# Mutating a minibinder against an aminoglycoside phosphotransferase domain

The target is an aminoglycoside phosphotransferase domain-containing protein from Gammaproteobacteria, possibly one domain of a longer chain. Its site spans helices, strands and loops, mixing aromatic surfaces with charged patches. The binder has 69 residues in three helices. All structures and binding effects here are computational predictions, not measurements.

Target sequence: MTVHSLENTILFVCISIEIQYVVPQQPAIHFMPMEKLQMDRKKAALYKRLREHWSQFEHEATIVENTLGATNQVFRVNTEPAFYLRKYRTNEITRVQNEHELLLQLSQNLDFVVSPFLTRHKSTFTKIGSHLYALFPEANWQLINQDALSESHAFQAGKTLAELHRHLAPFTSDKFPTIELSWDKCAWVQRLQKVITTIESNGIEHTTDEWAFRRAQKQMRYLSDIKTTHTYRPKTQRTLIHGDYHHYNLFFDQQSNVCGIIDWDLLQNMPRAYEIARACMYMFKLEKNKTIAFINGYMAVNHITQDQLHDGAKAWGIFADHHVWALEAVYLNRNMSAKKFVPHTDFEPFMHQWLPIENALFGLAHHQ

Starting binder: MRELGKRLEEKLFIAAPDYFGNDPRFFLRYAVRKLRDAGVDVDIDPDDEDAPPMPLLNRILDILEELAR

Computed backbone of the complex, before any changes:
Amino acid sequence: MTVHSLENTILFVCISIEIQYVVPQQPAIHFMPMEKLQMDRKKAALYKRLREHWSQFEHEATIVENTLGATNQVFRVNTEPAFYLRKYRTNEITRVQNEHELLLQLSQNLDFVVSPFLTRHKSTFTKIGSHLYALFPEANWQLINQDALSESHAFQAGKTLAELHRHLAPFTSDKFPTIELSWDKCAWVQRLQKVITTIESNGIEHTTDEWAFRRAQKQMRYLSDIKTTHTYRPKTQRTLIHGDYHHYNLFFDQQSNVCGIIDWDLLQNMPRAYEIARACMYMFKLEKNKTIAFINGYMAVNHITQDQLHDGAKAWGIFADHHVWALEAVYLNRNMSAKKFVPHTDFEPFMHQWLPIENALFGLAHHQ
Amino acid sequence: MRELGKRLEEKLFIAAPDYFGNDPRFFLRYAVRKLRDAGVDVDIDPDDEDAPPMPLLNRILDILEELAR
């Protein structure tokens, strides 16, 4: 199969085309003769141990390193079919166990969830030396850039999120975090004032500085307003959500179906509609037609009332309205590489943007 | 390689507002793990209590910039 765009994505399971040789090509002469010999012996010992645990290594598999340094974390196994070997630090064992258990359970009913192969001892990973190893299948998946996402992608992503939420719900427990939606008004106003003062002192040298200054002033004015709330308690029950559902963690086939979801590290207990609103902001910038398509896709699988959607949107919206991170990174910590993440748009409260879309979806404009 | 660095940078910037603002140590652990998952040799201890979170984040941003070049 030919994959068109070489999508530059970083996958935990490392099954995207770009990740196969993410490390710059380095001449073999980088190793001292003695260091190369030790490397070859360690590699041979590793292969022997891997064959003890997985039949996939019975035929003299070749491991291709794809790291930028001396320590390799993910390896492509050049067999037919190819596989990916994931290496973990031993202090991660509890996190790895919890994630792999979840993946095994989800993959029983969800074809967009990939789980690790079992060892001969029915484990999802094994300890070899000072590390943990797990083996994953290769799949051909396509990432779609934000600006290339269609209404069909939006509908299918919404449908997939609803299926995921349904299957995550039984795993809801207090072992996963809950995000507290409470901010100190004075502290956040002070943080924004400091950004504003710093921009004034430095002077405006680029268009990004003009937008950062305008955004910081408008956001500070909004957060200072006596009518603005800084604490929100959702009325909707909190259940387990993905925590980072957006186009960089979704893979699509050529029919716009979601065929893979990655990055399970941010699982948390929040209202389902909080994740709907978050996804629509990051994936579509709240573009009306795509946002409606996403919600319609979601509602084709899970019933959600307007009140539940509204409640979750408020929960996400108060969080989004308190985002100051990019401004502080650039102007307080002088990280110039972060300038590209300062939006070239005015600050606007999330619910001001969301309500017209919600009203169009439910036809309740007179109830604003 | 350069496109890979750009996409990782964008992915981490989506997560940073939500998680760095609320729990800087949690985000640093997540970001270091994502870099290591991508095969980047990151010698940063996100749990070093003697190192404030923002300088460690700046180290991560520098790594991402190098990957994006």
């Amino acid at each position: 199969m030919t994959v068109h765009s070489l999508e530059n994505t970083i996958l935990f399971v490392c099954i995207s085309i770009e990740i196969q040789y993410v490390v710059p090509q380095q001449p073999a002469i980088h190793f001292m003769p003695m260091e190369k010999l030790q490397m070859d012996r360690k590699k041979a010992a590793l292969y022997k141990r891997l064959r003890e645990h997985w039949s996939q290594f019975e035929h003299e598999a070749t491991i291709v390193e794809n790291t930028l340094g001396a320590t390799n974390q993910v390896f492509r196994v050049n067999t037919e079919p190819a596989f990916y070997l994931r290496k973990y630090r031993t202090n991660e064992i509890t996190r790895v166990q919890n994630e792999h258990e979840l993946l095994l359970q989800l993959s029983q009913n969800l074809d967009f969830v990939v789980s690790p192969f079992l060892t001969r001892h029915k484990s999802t990973f094994t300890k070899i030396g000072s590390h943990l190893y797990a083996l994953f299948p290769e799949a051909n998946w396509q990432l779609i850039n934000q600006d290339a996402l269609s209404e069909s992608h939006a509908f299918q992503a919404g449908k997939t999120l609803a299926e995921l939420h349904r299957h995550l719900a039984p795993f809801t427990s207090d072992k996963f975090p809950t995000i507290e939606l409470s901010w100190d008004k004075c502290a956040w106003v002070q943080r924004l004032q400091k950004v504003i003062t710093t921009i004034e002192s430095n002077g405006i040298e680029h268009t990004t500085d003009e937008w950062a200054f305008r955004r910081a002033q408008k956001q500070m004015r909004y957060l200072s307003d006596i009518k603005t709330t800084h604490t929100y308690r959702p009325k909707t029950q909190r259940t387990l959500i993905h925590g980072d559902y957006h186009h960089y963690n979704l893979f699509f086939d050529q029919q716009s179906n979601v065929c893979g979801i990655i990055d399970w590290d941010l699982l948390q207990n929040m209202p389902r509609a909080y994740e709907i609103a978050r996804a629509c902001m990051y994936m579509f910038k709240l573009e009306k037609n795509k946002t409606i398509a996403f919600i319609n896709g979601y509602m084709a699988v899970n019933h959600i009332t307007q009140d539940q959607l509204h409640d979750g949107a408020k929960a996400w919206g108060i969080f989004a309205d308190h985002h100051v991170w990019a401004l502080e990174a650039v102007y307080l910590n002088r990280n110039m590489s972060a300038k590209k993440f300062v939006p070239h748009t005015d600050f606007e409260p999330f619910m001001h943007q969301w309500l017209p879309i919600e009203n169009a979806l439910f036809g309740l404009a007179h109830h604003q | 390689m350069r496109e890979l660095g750009k996409r990782l940078e964008e992915k981490l910037f989506i997560a940073a507002p939500d998680y760095f603002g609320n729990d800087p140590r949690f985000f640093l652990r997540y970001a270091v793990r994502k870099l290591r998952d991508a095969g980047v040799d990151v010698d940063i201890d996100p749990d070093d209590e003697d190192a404030p979170p923002m300088p460690l984040l700046n180290r991560i941003l520098d790594i991402l910039e190098e990957l994006a070049r």

Each step mutates the current lead, initially the starting binder, and is compared with it. Mutations always belong to the binder, and target residues are identified as such.

## Step 1: Glu3Ser/Ala15Trp/Asp18Trp/Gly39Asn

What do these mutations do to target engagement? Probably weaken it greatly, and the model cannot place the binder reliably.

Asp18, in helix 1, normally forms a salt bridge with target Arg278 and a hydrogen bond with target His323. Tryptophan cannot supply that charge, and another at position 15 may crowd the interface, although no structure confirms this. Glu3 and loop residue Gly39 only graze the target. The starting binder stays.

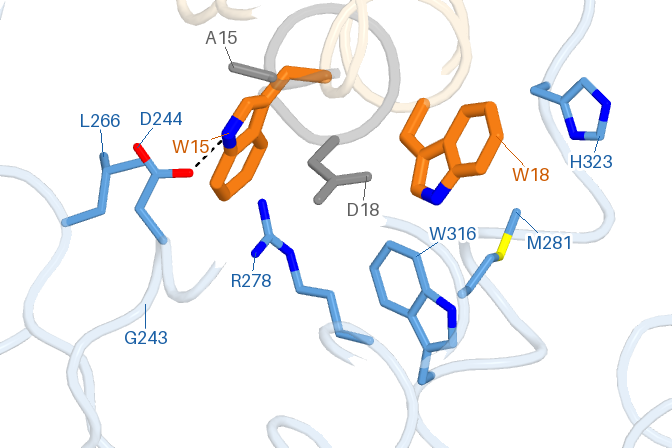
Asp18Trp and Ala15Trp near target Leu266, Arg278 and His323, with old side chains gray, new ones orange and target residues blue. These views use one predicted model apiece and draw its polar contacts as dashes; the description keeps to bonds found in a majority of the models.

## Step 2: Met1Tyr/Phe13Asn

Does this variant improve binding? No, a large regression is predicted, again without a dependable binding arrangement.

Met1 has no consistent contact, whereas Phe13 in helix 1 rests against target Trp325, Ala338 and Phe341. Polar asparagine may suit that greasy patch poorly, but the pair cannot be separated. Neither is kept.

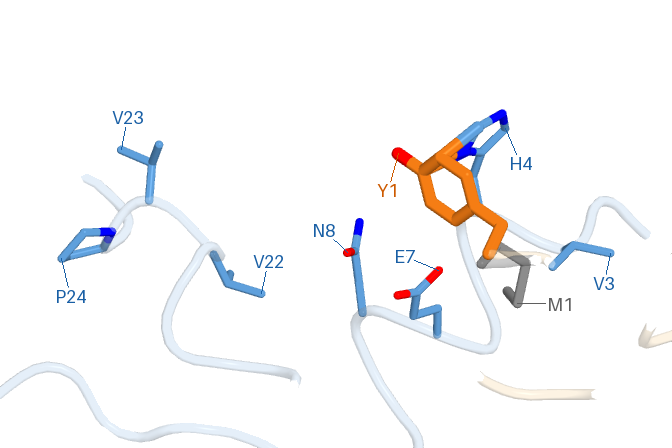
Met1Tyr near target His4, Glu7 and Val22.

## Step 3: Arg7Tyr/Asp62Asn

Say we engineer these in: gain, loss or no real change? A large predicted gain.

In helix 1, Arg7 hydrogen-bonds to target Asn145 and touches target Tyr248. Tyr7 instead lies against target Leu143 and Tyr248 and hydrogen-bonds to the latter's backbone, plausibly a good use of a ring with a polar tip. In helix 3, Asn62 reaches target Ser337 with a hydrogen bond, where aspartate had no lasting partner. The binder also shifts, so credit is uncertain. This becomes the current lead.

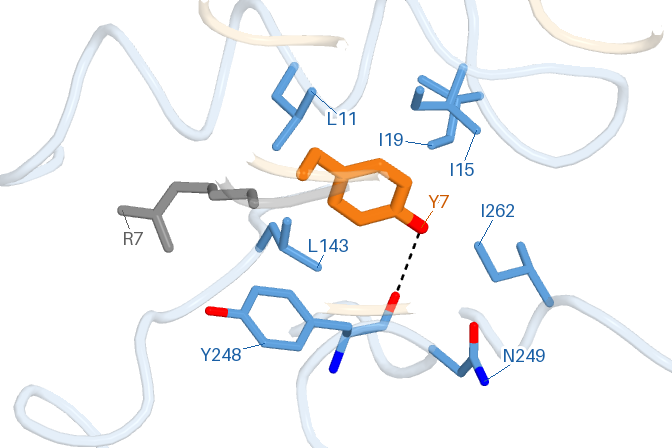
Arg7Tyr with target Leu143, Tyr248 and Asn249.

## Step 4: Glu3Asp/Glu9Pro/Phe26Leu/Arg33Gln

How does engagement respond here? It probably weakens.

Pro9 gives up the salt bridge to target Lys340 and may strain helix 1. In helix 2, Leu26 leaves target Leu266 for Pro177 and Ile179. Gln33 replaces a like-charge encounter with target Arg95 by a hydrogen bond, but sacrifices the salt bridge to target Asp265. Position 3 stays out of contact. The binder moves, Tyr7 loses its backbone hydrogen bond, and the lead stands.

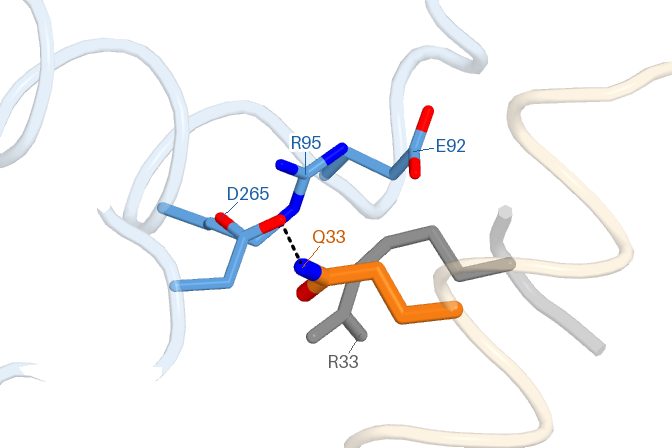
Arg33Gln with target Glu92, Arg95 and Asp265.

## Step 5: Leu8Trp/Pro17Tyr/Asp37Lys/Leu61Thr

Is this variant an improvement? No, binding is predicted to fall sharply.

Reversing the charge at position 37 in helix 2 trades salt bridges with target Arg86 and Arg95 for pairing with target Glu99. Thr61 exchanges packing against target Asn335 and Ala338 for a hydrogen bond to Asn335. Tyr17 adds target Tyr282 to proline's contacts, though its bulk may contribute to the binder's displacement. Trp8 finds no partner. All are discarded.

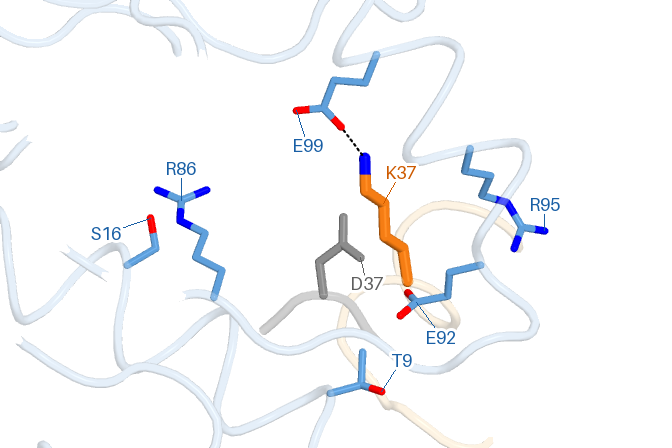
Asp37Lys with target Arg86, Arg95 and Glu99.

## Step 6: Leu4Ile/Tyr19His

Does this pair bring a gain, a loss or no real change? A loss is predicted.

Ile4 picks up target Thr9, Phe12 and Val13, where leucine had no steady contact. Farther along helix 1, Tyr19 hydrogen-bonds to target Gln268 and the Gly243 backbone, while the shorter histidine merely brushes target Leu266. In this setting, the lost bonds may outweigh the new packing. The lead is unchanged.

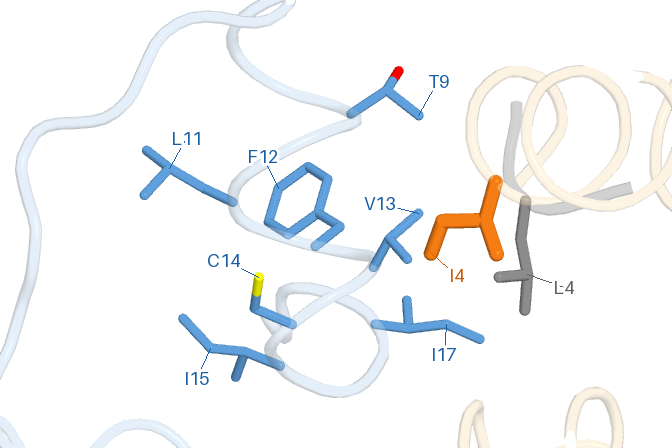
Leu4Ile with target Thr9, Phe12 and Val13.

## Step 7: Asn22His/Asp37Met

What is the consequence for engagement? Probably no real change.

His22, in helix 1, settles against target Ile179, where asparagine made only glancing contacts nearby. Met37 surrenders aspartate's salt bridges but escapes the like charge of target Glu92 and leans on target Glu18 and Arg86. Binder Lys34 also pairs with target Glu18. The acid at position 37 therefore seems replaceable, but the lead stays.

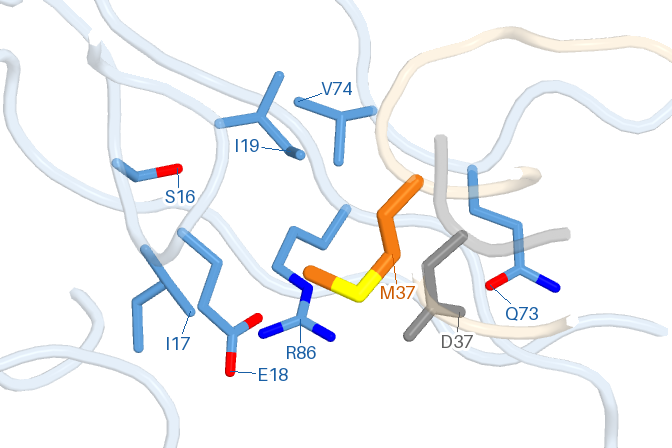
Asp37Met with target Glu18 and Arg86.

## Step 8: Tyr7Phe/Ile14Phe

Does this variant bind better? No, the prediction is a large regression.

Phe7 still meets target Leu143 and Tyr248 but lacks the hydroxyl for the backbone hydrogen bond. In helix 1, Phe14 keeps isoleucine's neighbors, target His246, Tyr248 and Tyr282, and adds His247, yet its backbone bond to Tyr282 disappears. Extra ring contact apparently cannot replace these polar links, though either mutation could be responsible. Both are dropped.

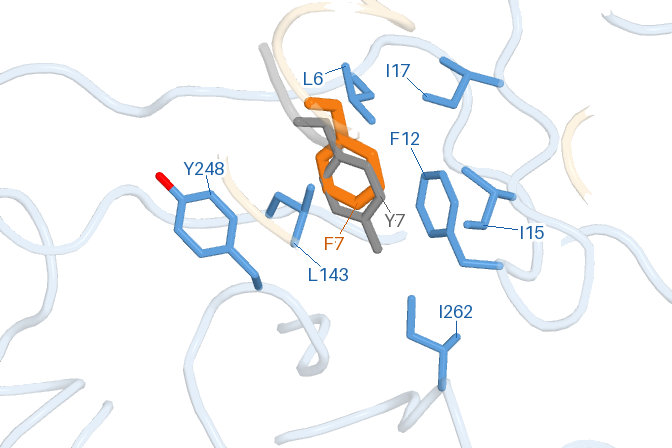
Tyr7Phe with target Ile17, Leu143 and Tyr248.

## Step 9: Lys11Arg/Tyr30His/Asn58Gln/Asn62Glu

Say we introduce this set: which way does binding go? Toward a large predicted loss.

Arg11 preserves lysine's links to target Asn249 and Asp263 and adds a salt bridge to target Glu18. However, His30 in helix 2 loses tyrosine's hydrogen bond to target Asp263. In helix 3, Gln58 and Glu62 lose hydrogen bonds to target Asn335 and Ser337, respectively. Side-chain length may matter for these bonds. The lead holds.

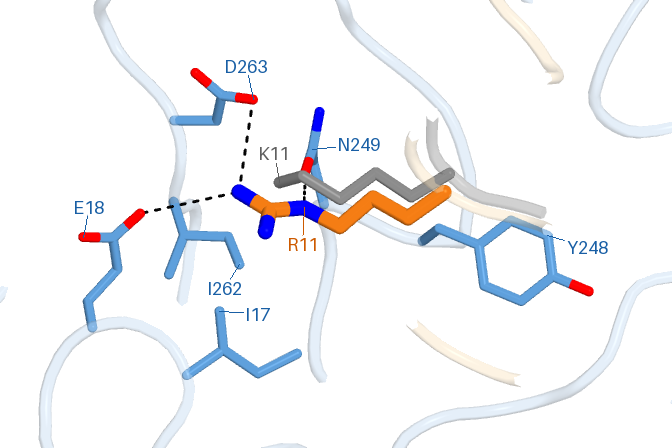
Lys11Arg with target Glu18, Asn249 and Asp263.

## Step 10: Glu9Asn/Asp18Leu/Asp37Glu/Leu61Lys

What happens to engagement with these mutations? It probably becomes much weaker.

Leu18 touches target Phe319 but abandons the salt bridge to target Arg278 and hydrogen bonds to target Tyr282 and His323, a plausible source of the decline. Asn9 swaps target Lys340 for Ser337, Glu37 keeps target Arg86 but approaches the like-charged Asp265, and Lys61 moves to target Trp325 and Asn333. None carries forward.

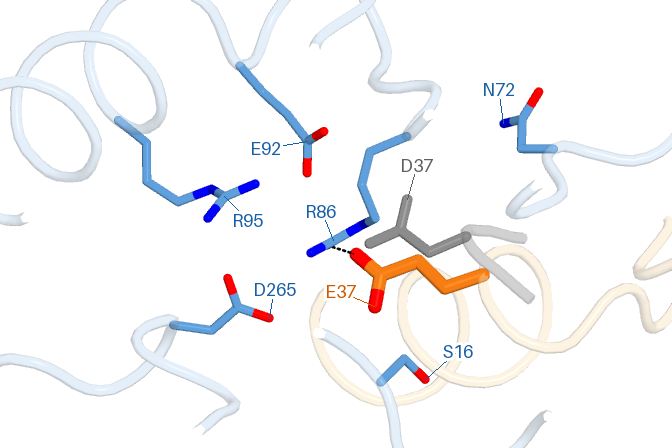
Asp37Glu with target Arg86, Arg95 and Asp265.

## Step 11: Tyr7Ala/Glu9Asp/Asp18Ser/Arg36Lys

Does this combination improve binding? No, a steep regression is expected.

Ala7 loses all of tyrosine's contacts. Ser18 still hydrogen-bonds to target Arg278, but without a complementary charge. Asp9 retains the salt bridge to target Lys340, and position 36 remains peripheral. Trimming positions 7 and 18 is the likeliest cause, so the lead keeps its residues.

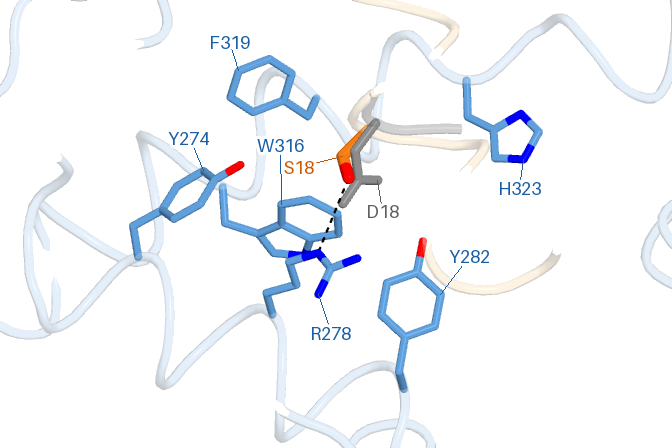
Asp18Ser with target Arg278, Trp316 and His323.

## Step 12: Leu8Phe/Glu9Asp/Ala16Val/Tyr30Lys

With these built in, is there a gain, a loss or no real change? A large predicted loss, with no trustworthy placement of the binder.

Only the old contacts offer clues. Tyr30 lies along target Asp263, Asp265 and Leu266, and lysine may not replace its ring despite the acidic surroundings. Val16 could crowd target Trp325, Asp9 shortens the side chain facing target Lys340, and Leu8 has no regular partner. The lead remains.

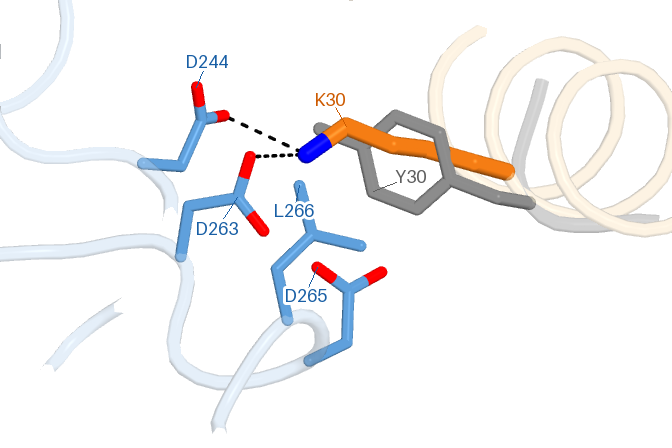
Tyr30Lys near target Asp263, Asp265 and Leu266.

## Step 13: Glu9Tyr/Phe13Tyr/Ala16Thr/Asn62Met

How does this set affect engagement? It is probably much weaker.

Tyr9 and Tyr13 broaden their contacts and hydrogen-bond to the backbones of target Ala338 and Phe341, respectively. Yet position 9 loses its salt bridge, Thr16 leaves target Trp325, and Met62 leaves target Ser337. As the binder shifts, Asp18 loses hydrogen bonds too, so local gains may come at the expense of the overall fit. The set is dropped.

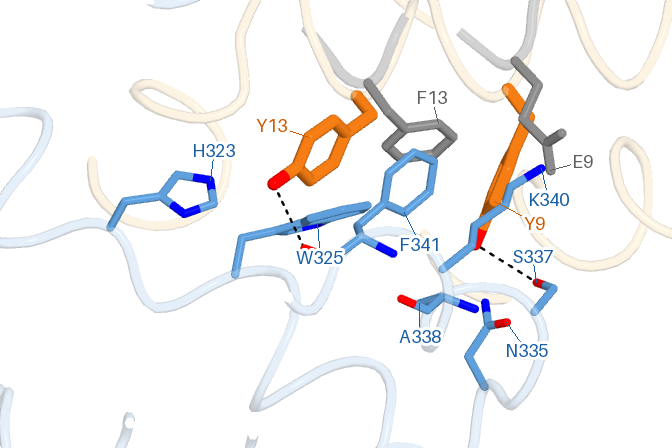
Glu9Tyr and Phe13Tyr with target Trp325, Ala338, Lys340 and Phe341.

## Step 14: Glu3Ile/Pro17Tyr/Arg33His/Arg36Ser

Is this variant a better binder? No, it is predicted to be far worse.

Ile3 finds target Tyr21, Tyr17 adds hydrogen bonds to target His323 and Phe341, and Ser36 stays marginal. His33 hydrogen-bonds to target Arg95 and Asp265 in place of arginine's salt bridge to Asp265, while binder Glu10 loses its bond to target Tyr248. These contacts do not explain so large a decline. The lead is retained.

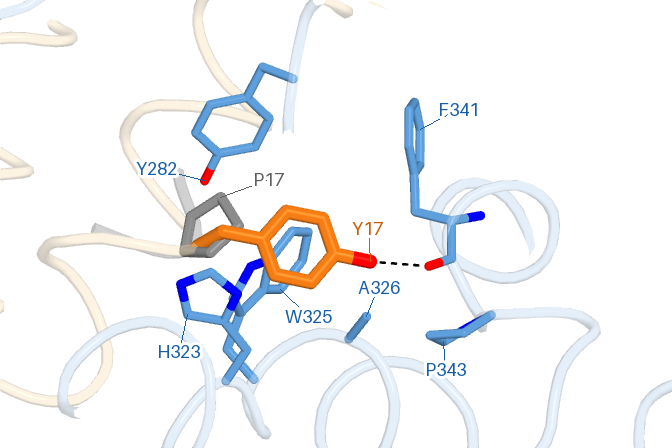
Pro17Tyr with target His323, Trp325 and Phe341.

## Step 15: Glu10Gly/Tyr19His/Gly21Phe/Phe26Arg

Say we make these substitutions: gain, loss or no real change? A predicted gain.

Phe21 in helix 1 meets target Trp188 and Trp325, an aromatic surface that glycine left unused. Arg26 keeps phenylalanine's contact with target Leu266, adds target Pro177, and hydrogen-bonds to the backbones of target Asp265 and Leu267. These additions plausibly outweigh Gly10's lost hydrogen bond to target Tyr248.

The binder shifts, and His19 now reaches the target Gly243 backbone, unlike in step 6, so its fit seems to depend on context. No mutation earns sole credit, and all enter the current lead.

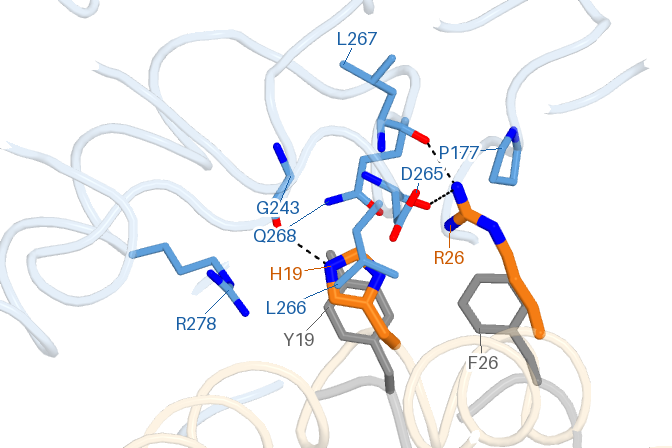
Tyr19His and Phe26Arg with target Gly243, Asp265, Leu266 and Leu267.

## Step 16: Phe13Ala/Pro17Thr

What does this pair do to engagement? Probably little either way.

Ala13 keeps target Phe341 but lets go of Trp325, Ala326 and Ala338. Thr17 adds a hydrogen bond to target Tyr282 and contacts with target Trp316 and Phe319, perhaps compensating. A ring at position 13 thus appears dispensable here, so its absence alone may not explain step 2. The lead stays.

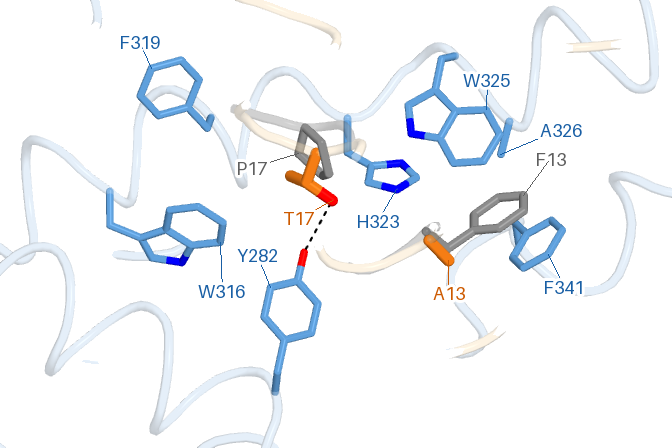
Pro17Thr and Phe13Ala with target Tyr282, Trp316, Trp325 and Phe341.

## The resulting design

The best design comes from step 15 and carries Arg7Tyr/Glu10Gly/Tyr19His/Gly21Phe/Phe26Arg/Asp62Asn. It is predicted to bind far better than the starting binder, with a confidently modelled interface.

Final binder: MRELGKYLEGKLFIAAPDHFFNDPRRFLRYAVRKLRDAGVDVDIDPDDEDAPPMPLLNRILNILEELAR

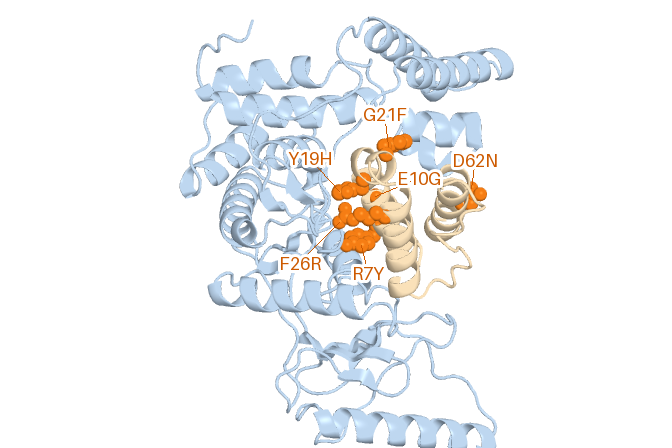
The whole final complex, with the target pale blue, the binder pale orange and side chains that differ from the start as orange spheres.

## What this target wants

Every step combines mutations, so these preferences are inferences. In helix 1, the predictions favor a hydroxyl-bearing ring at position 7 beside target Tyr248, aspartate at 18 against target Arg278, and an aromatic residue at 21 against target Trp188 and Trp325. Glu9 and Lys11 supply complementary charges for target Lys340 and Asp263, while Ile14 provides compact packing beside target Tyr282.

In helix 2, they favor Arg26, Tyr30 and the positive charges of Arg33 and Lys34 along the target's Asp263 to Leu267 loop. Helix 3 contributes Asn58 at target Asn333 and Leu61 at target Trp325. Asn62 is retained but has no steady contact in the final model.

Positions 10, 13, 19 and 37 tolerate some change in the right company. The predictions discourage replacing Tyr7, Asp18 or Tyr30, enlarging Ala16, placing tyrosine at 17, and accepting extra contacts at the cost of established hydrogen bonds.